# Substitutions in a minibinder against a Sulfolobaceae carbonic anhydrase

The target was a carbonic anhydrase from Sulfolobaceae.

Target sequence: MFNRYFLNKRLNLLMSIFTVMRLVVSCMDRRLNSYIKKKYQDAIVLRNAGANVNSLLMSLEKFNNKVDEVILLPHTDCGAMKVVYSSLKEGKKITSLVEEKLVSQFSSKKFSSLSELERLNMEIQEENLKRIFGDKVRAELVDVNKIEIPPSNDPYMVYVTVPSQLVRLSSNIYHISAEDKEIWDSLDIAVYAMNITKIISQNDKLAEKIRNMYPSVTVSTASF

Starting binder sequence: SKAKRQRKMRRIFGAQAKAVAAILKEMDESDGSEESEKEKEKMEKFLMKFLDDILERWQEIKKQ

Predicted starting complex, target first:
Amino acid sequence: MFNRYFLNKRLNLLMSIFTVMRLVVSCMDRRLNSYIKKKYQDAIVLRNAGANVNSLLMSLEKFNNKVDEVILLPHTDCGAMKVVYSSLKEGKKITSLVEEKLVSQFSSKKFSSLSELERLNMEIQEENLKRIFGDKVRAELVDVNKIEIPPSNDPYMVYVTVPSQLVRLSSNIYHISAEDKEIWDSLDIAVYAMNITKIISQNDKLAEKIRNMYPSVTVSTASF
Amino acid sequence: SKAKRQRKMRRIFGAQAKAVAAILKEMDESDGSEESEKEKEKMEKFLMKFLDDILERWQEIKKQ
């Protein structure tokens, strides 16, 4: 008579051996939501403006020695890189400290188009990730014109979470996913550069912090 | 590369192990008839062999 106990023990052993933790570092851009969910559904996601690694160091440190793969997902038509390009190549004046910090990372770099800047950003962020995770890192520049983006007529908003697996998010929702101390630069860009007026927070404690920082923005709490 | 191939195979074998878990869950939701229990035992023996083969194939990959 076959004993299910030994089958379960063998299965649990193999599950333990083959569990793979993947980390995705991507831009907050709403157009990536479905792509990340389809291709990397079990990964922990970190998302901010421009997929900026130096702005995520506290979040990334928590996964040191705990992940098997790190996937960097910057994208074309990137809002953060448009801010950089407008400032450095088109003479647009910087009006915020956060924009100044972002632009300064590229002030000594050579590029002649938004496309070149976006590829340069990928190279910089990939190099920064490799300093932490070594050969576990790979990068993919996502062409937003070549992926499926479900349509939405809803107003744009931002969803703010700690690092977690991506839930199903509609394509009107920008996603900031980072430790509490690392969300503020991306929120500043969303509120002041993108004119976002509605933010959804993962929990009440974080919602109160965001509400205090941006009194003119509607902040609610939801768990998805 | 060797590390890249190993990561790919871990994902494949992990998905296969998860499939076995799903099959066992579905089998536990079936009726308790004598015929159903005999079919369960046959499937369990097959799944044990399948898991053993996965482990053996993984050990060969790690030696390379």

All structures and effects on binding described here were computed rather than measured, and are at best reasonable estimates.

1. The substitution p.Leu24Pro was a predicted loss for binding relative to the starting design, which served as the first baseline. Binder Leu24, in helix 1, had rested against target Leu7, whereas the mutant could not be placed reliably on the target. Proline probably disturbed the helix as well as removing a hydrophobic contact. The baseline was kept.

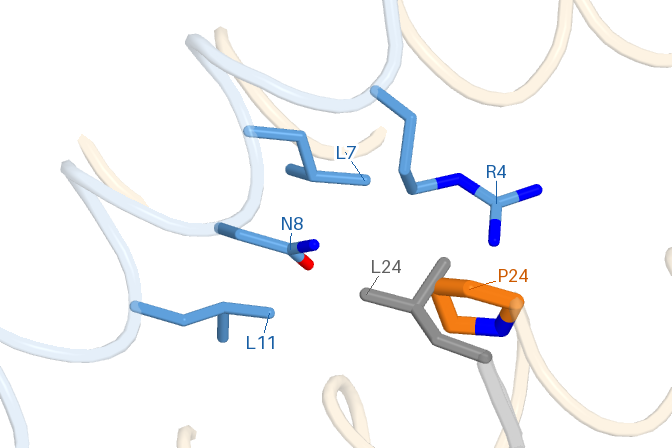
Close-up of p.Leu24Pro, with the old side chain in gray, the new one in orange, and target Arg4, Leu7, Asn8 and Leu11 in blue. Here and below, any dashes link polar atoms that lie close in one sampled model; only those that persist from model to model count as bonds in the text.

2. The p.Lys45Arg mutant was predicted to bind about as well as the baseline and was not retained. Either side chain at this helix 2 position lay against target Phe2, suggesting that one long, basic residue could stand in for the other.

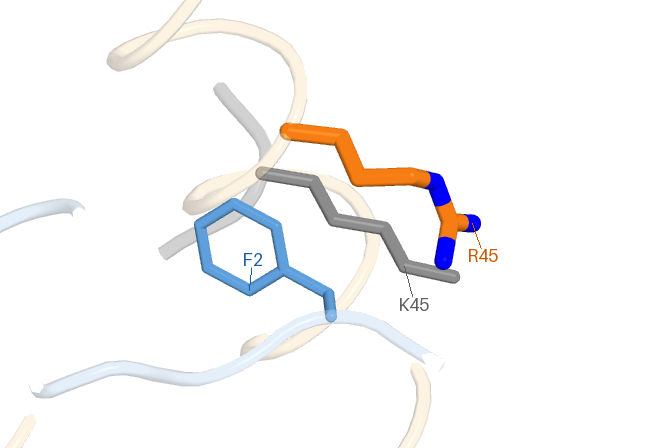
The p.Lys45Arg substitution beside target Phe2.

3. The p.Ala21Gly mutant looked like an even trade in the prediction. Alanine and glycine alike only grazed target Leu11 from helix 1, so the lost methyl group apparently contributed little to the interface. Alanine stayed.

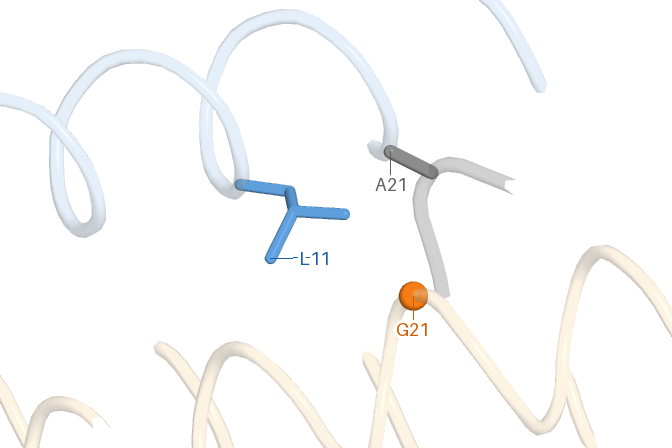
The p.Ala21Gly substitution with target Leu11.

4. The substitution p.Glu44Lys was expected to impair binding. Binder Glu44, in helix 2, had nestled against target Phe2, Arg4 and Leu7 and formed a salt bridge with that arginine. With lysine, no dependable binding arrangement emerged, plausibly because attraction to the arginine had become repulsion. The mutant was discarded.

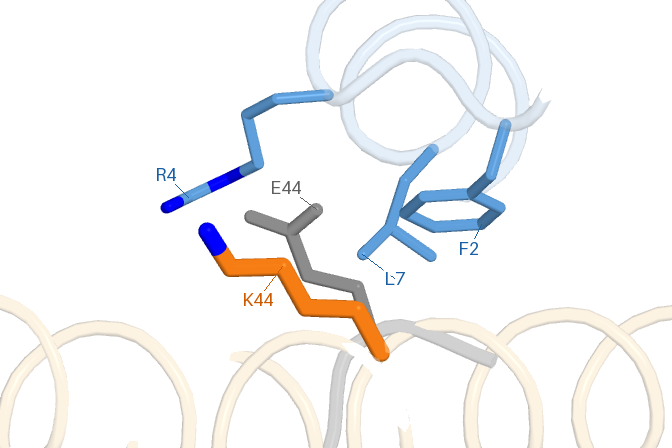
The p.Glu44Lys substitution among target Phe2, Arg4 and Leu7.

5. The substitution p.Asp52Asn was computed to be binding-neutral and was not adopted. The salt bridge from this helix 2 position to target Arg10 became a hydrogen bond, so an uncharged polar partner seemed sufficient there.

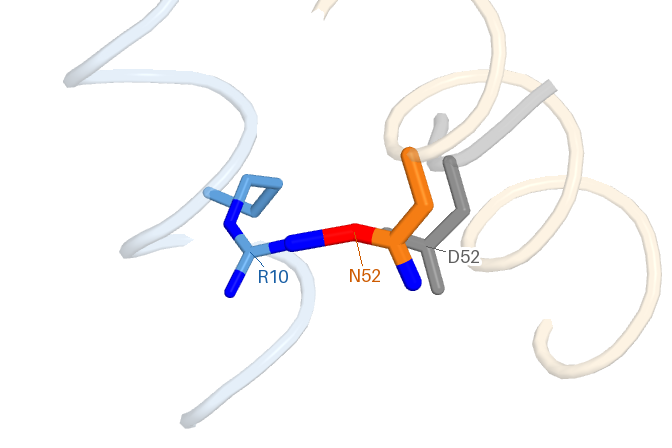
The p.Asp52Asn substitution beside target Arg10.

6. The p.Met27Glu mutant bound about as well as the baseline in the model. Binder Met27, in helix 1, had only brushed target Arg4, while glutamate formed a salt bridge with it. The new pairing may have added little because binder Asp28 and Glu44 already engaged that arginine. Methionine was kept.

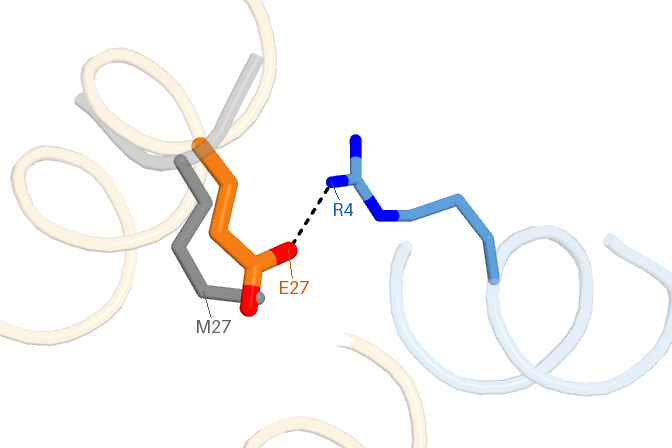
The p.Met27Glu substitution near target Arg4, with the old binder superimposed on the new pose.

7. The p.Gln6Glu/p.Leu55Phe mutant looked no better or worse in predicted binding. Binder position 6, in helix 1, made no lasting target contact with either residue. In helix 2, Phe55 kept leucine's contact with target Leu14 and also reached target Ile17, but binder Ile54 lost its contact with target Leu14. These changes may have offset each other, and neither substitution was carried forward.

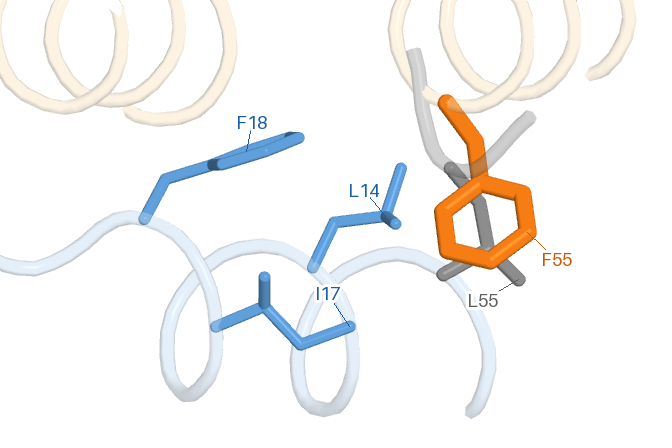
The p.Leu55Phe substitution with target Leu14, Ile17 and Phe18.

8. Together, p.Lys18Arg/p.Leu47Val were predicted to impair binding. Binder Lys18, in helix 1, had lain against target Met15 and formed a salt bridge with target Asp42, while binder Leu47, in helix 2, had skimmed target Leu7. The mutant had no trustworthy placement. Valine's weaker preference for helices or arginine's greater bulk could have been responsible, but their effects could not be separated. Both were dropped.

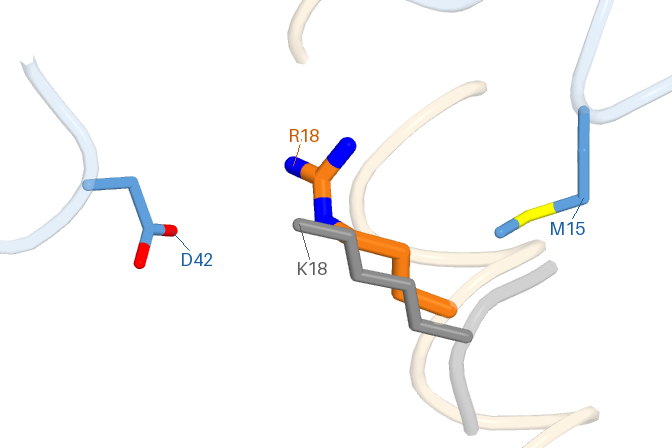
The p.Lys18Arg substitution with target Met15 and Asp42.

9. The substitution p.Glu41Asp was neutral for modelled binding. Binder Glu41, in helix 2, had no persistent partner, whereas aspartate touched target Met1. This contact at the very end of the target chain seemed to be worth little, and the baseline stood.

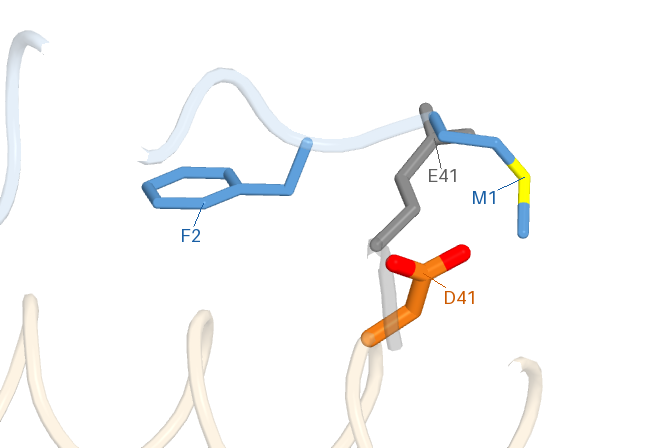
The p.Glu41Asp substitution near target Met1 and Phe2.

10. The p.Arg10His mutant was expected to bind about as well as the baseline. Binder Arg10, in helix 1, had hydrogen-bonded to the backbone of target Ile17 and Thr19, leaned on target Phe18 and Val20, and formed a salt bridge with target Asp68. Histidine kept only the Ile17 bond and the Phe18 contact, suggesting that arginine's other interactions brought little net benefit. Histidine was not adopted.

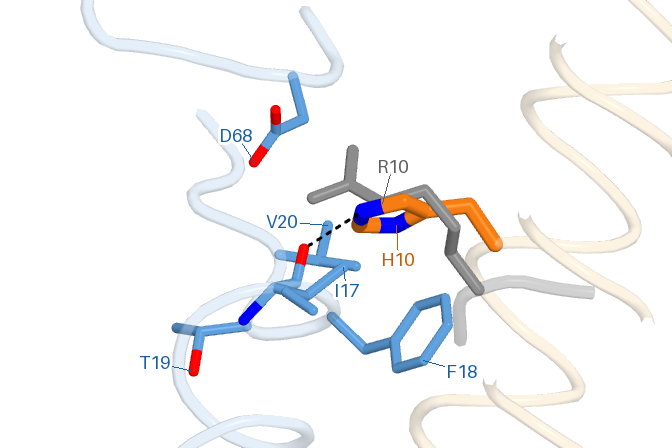
The p.Arg10His substitution with target Ile17, Phe18, Thr19, Val20 and Asp68.

11. The p.Glu44Arg mutant looked like a step backward in the prediction and was set aside. The substitution removed the acid that had paired with target Arg4 beside Phe2 and Leu7, and no convincing complex resulted. As with lysine, a positive charge facing the target's arginine was the likely cause.

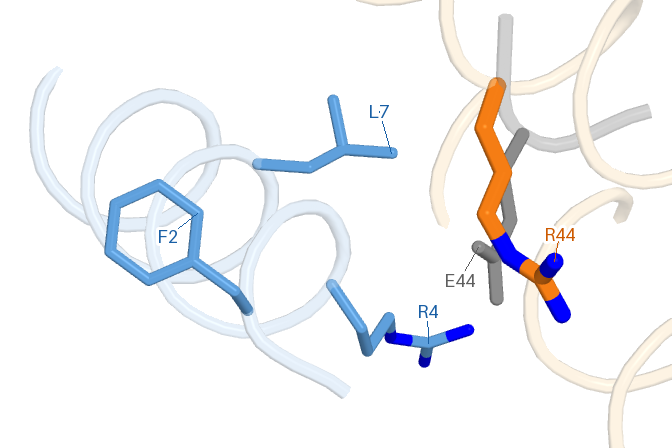
The p.Glu44Arg substitution among target Phe2, Arg4 and Leu7.

12. The pair p.Ser36Asp/p.Glu37Lys made no appreciable difference to computed binding. Neither of these helix 2 positions engaged the target consistently before or after, which probably explained why the altered charges were tolerated. Elsewhere, binder Met48 lost its contact with target Phe6. The baseline was unchanged.

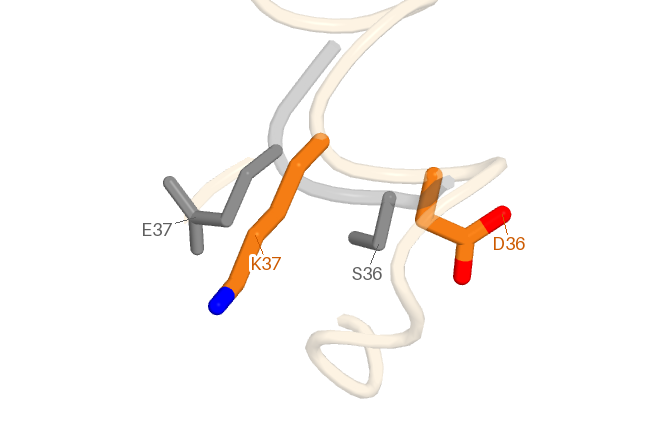
The p.Ser36Asp/p.Glu37Lys substitutions, with no target residue near enough to be drawn.

13. The combination p.Leu24Phe/p.Glu44Met was a predicted loss for binding. Binder Leu24 and Glu44 had met target Leu7 from different helices, with Glu44 also pairing with target Arg4, but the mutant's position on the target was uncertain. Loss of the acid fitted the earlier results at position 44, although crowding by phenylalanine could also have contributed. Neither substitution was kept.

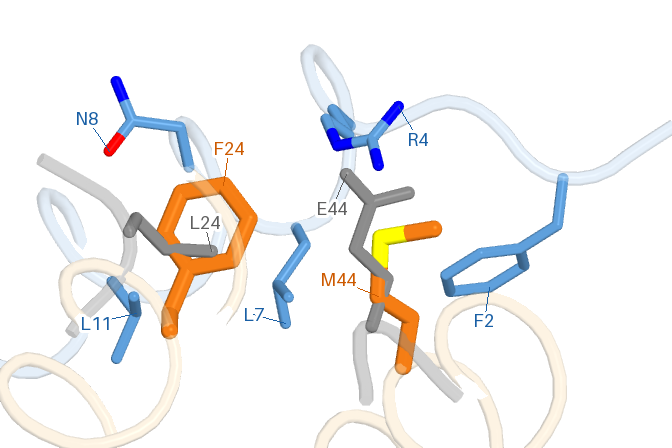
The p.Leu24Phe/p.Glu44Met substitutions with target Phe2, Arg4, Leu7, Asn8 and Leu11.

14. The p.Met27Leu mutant was modelled as binding about as well as the baseline and was not retained. Like methionine, leucine made only glancing contact with target Arg4, consistent with a peripheral position in helix 1. Binder Lys40 came close to the same arginine, without an evident penalty from the like charges.

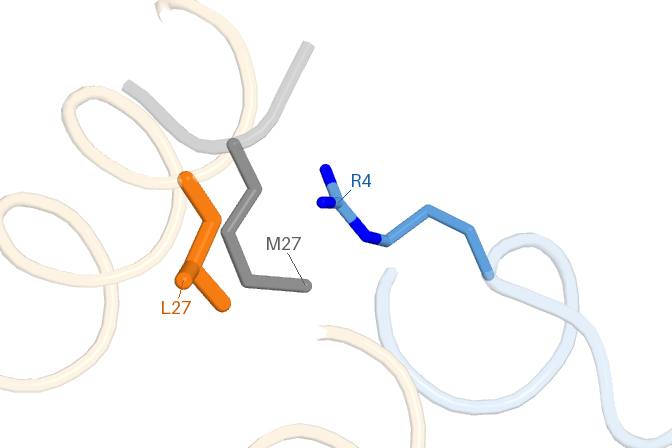
The p.Met27Leu substitution near target Arg4.

15. The p.Arg10Lys mutant looked like a large improvement in predicted binding and became the baseline. Lysine gave up arginine's hydrogen bonds to the backbone of target Ile17 and Thr19 but still touched target Phe18 and Val20. It also kept the salt bridge with target Asp68 and now packed against that residue. Nearer the start of helix 1, binder Ala3 gained a backbone hydrogen bond to target Asp135 and settled against both it and target Lys136. Binder Arg11 was no longer close to the like-charged target Arg22, while the salt bridges from binder Arg11 to target Glu69 and from binder Lys18 to target Asp42 were lost. Lysine may have let the helix seat more favorably while still holding Asp68, which histidine had not done. Relief of the Arg22 repulsion was unlikely to be the whole explanation, since it also occurred in several neutral mutants.

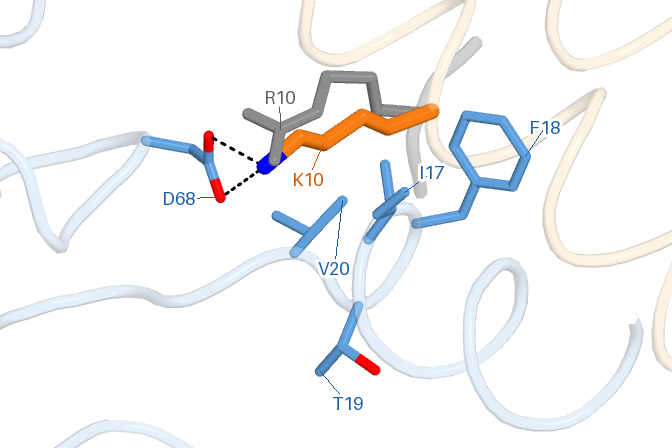
The p.Arg10Lys substitution with target Ile17, Phe18, Thr19, Val20 and Asp68.

16. On the Lys10 baseline, p.Asp28Gln was expected to make no real difference to binding. Binder Asp28, in helix 1, had formed a salt bridge with target Arg4, which glutamine scarcely reached. Binder Leu24 also lost contact with that arginine, while binder Ala17 and Lys18 gained contact with target Met15. Either the bridge was dispensable or the new packing compensated for it. Aspartate stayed.

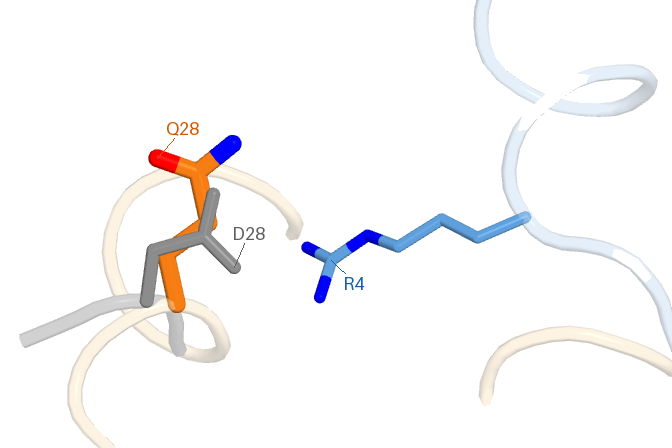
The p.Asp28Gln substitution beside target Arg4.

17. The pair p.Gly14Leu/p.Glu44Asp was a predicted gain for binding, and both substitutions were carried forward. In helix 1, binder Gly14 had hardly reached target Phe18, whereas leucine lay against both it and target Met15. In helix 2, Asp44 preserved glutamate's contacts with target Phe2, Arg4 and Leu7, including the salt bridge. Binder Arg7 also gained contact with target Val20. Better coverage of a hydrophobic patch was a plausible explanation, but neither substitution was tested alone.

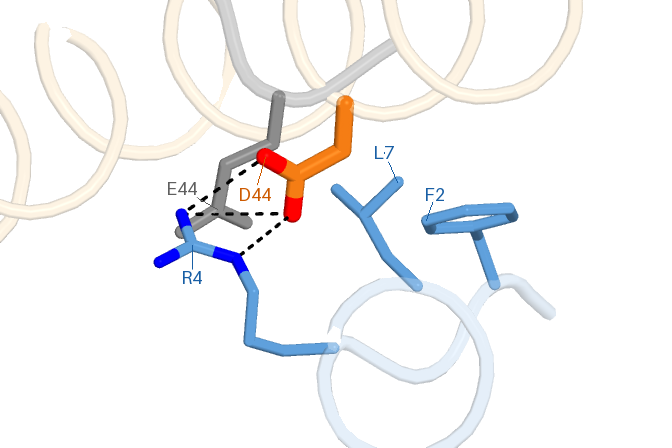
The p.Glu44Asp substitution among target Phe2, Arg4 and Leu7.

The best design overall carried p.Arg10Lys/p.Gly14Leu/p.Glu44Asp. It was predicted to bind far better than the starting design, and its interface was modelled with confidence.

Final binder sequence: SKAKRQRKMKRIFLAQAKAVAAILKEMDESDGSEESEKEKEKMDKFLMKFLDDILERWQEIKKQ

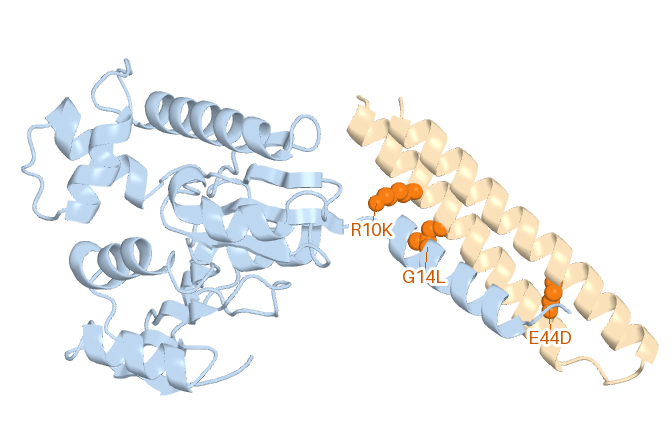
The whole final complex, with the target in pale blue, the binder in pale orange, and side chains that differ from the start as orange spheres.

The predictions favored a binder that laid nonpolar side chains along the target's helical stretch from Arg4 to Phe18. Binder Leu24, Leu47 and Met48 covered target Leu7, with Met48 also reaching target Phe2 and Phe6. Binder Val20, Leu51 and Leu55 covered target Leu11 and Leu14, while binder Phe13, Leu14, Ala17, Ile54 and Trp58 gathered around target Met15 and Phe18. Most of these positions were never varied alone, so their importance was inferred from their contacts.

Charged residues flanked this hydrophobic core. At binder position 10, facing target Asp68, the predictions strongly favored lysine over arginine, while histidine offered no gain. At binder position 44, facing target Arg4, they favored an acid, either glutamate or aspartate. Binder positions 27, 28, 45 and 52 tolerated the replacements tried, and an extra salt bridge or contact did not by itself improve predicted binding. The changes to avoid, according to the predictions, were a positive charge at position 44, proline at position 24, and the combinations p.Lys18Arg/p.Leu47Val and p.Leu24Phe/p.Glu44Met.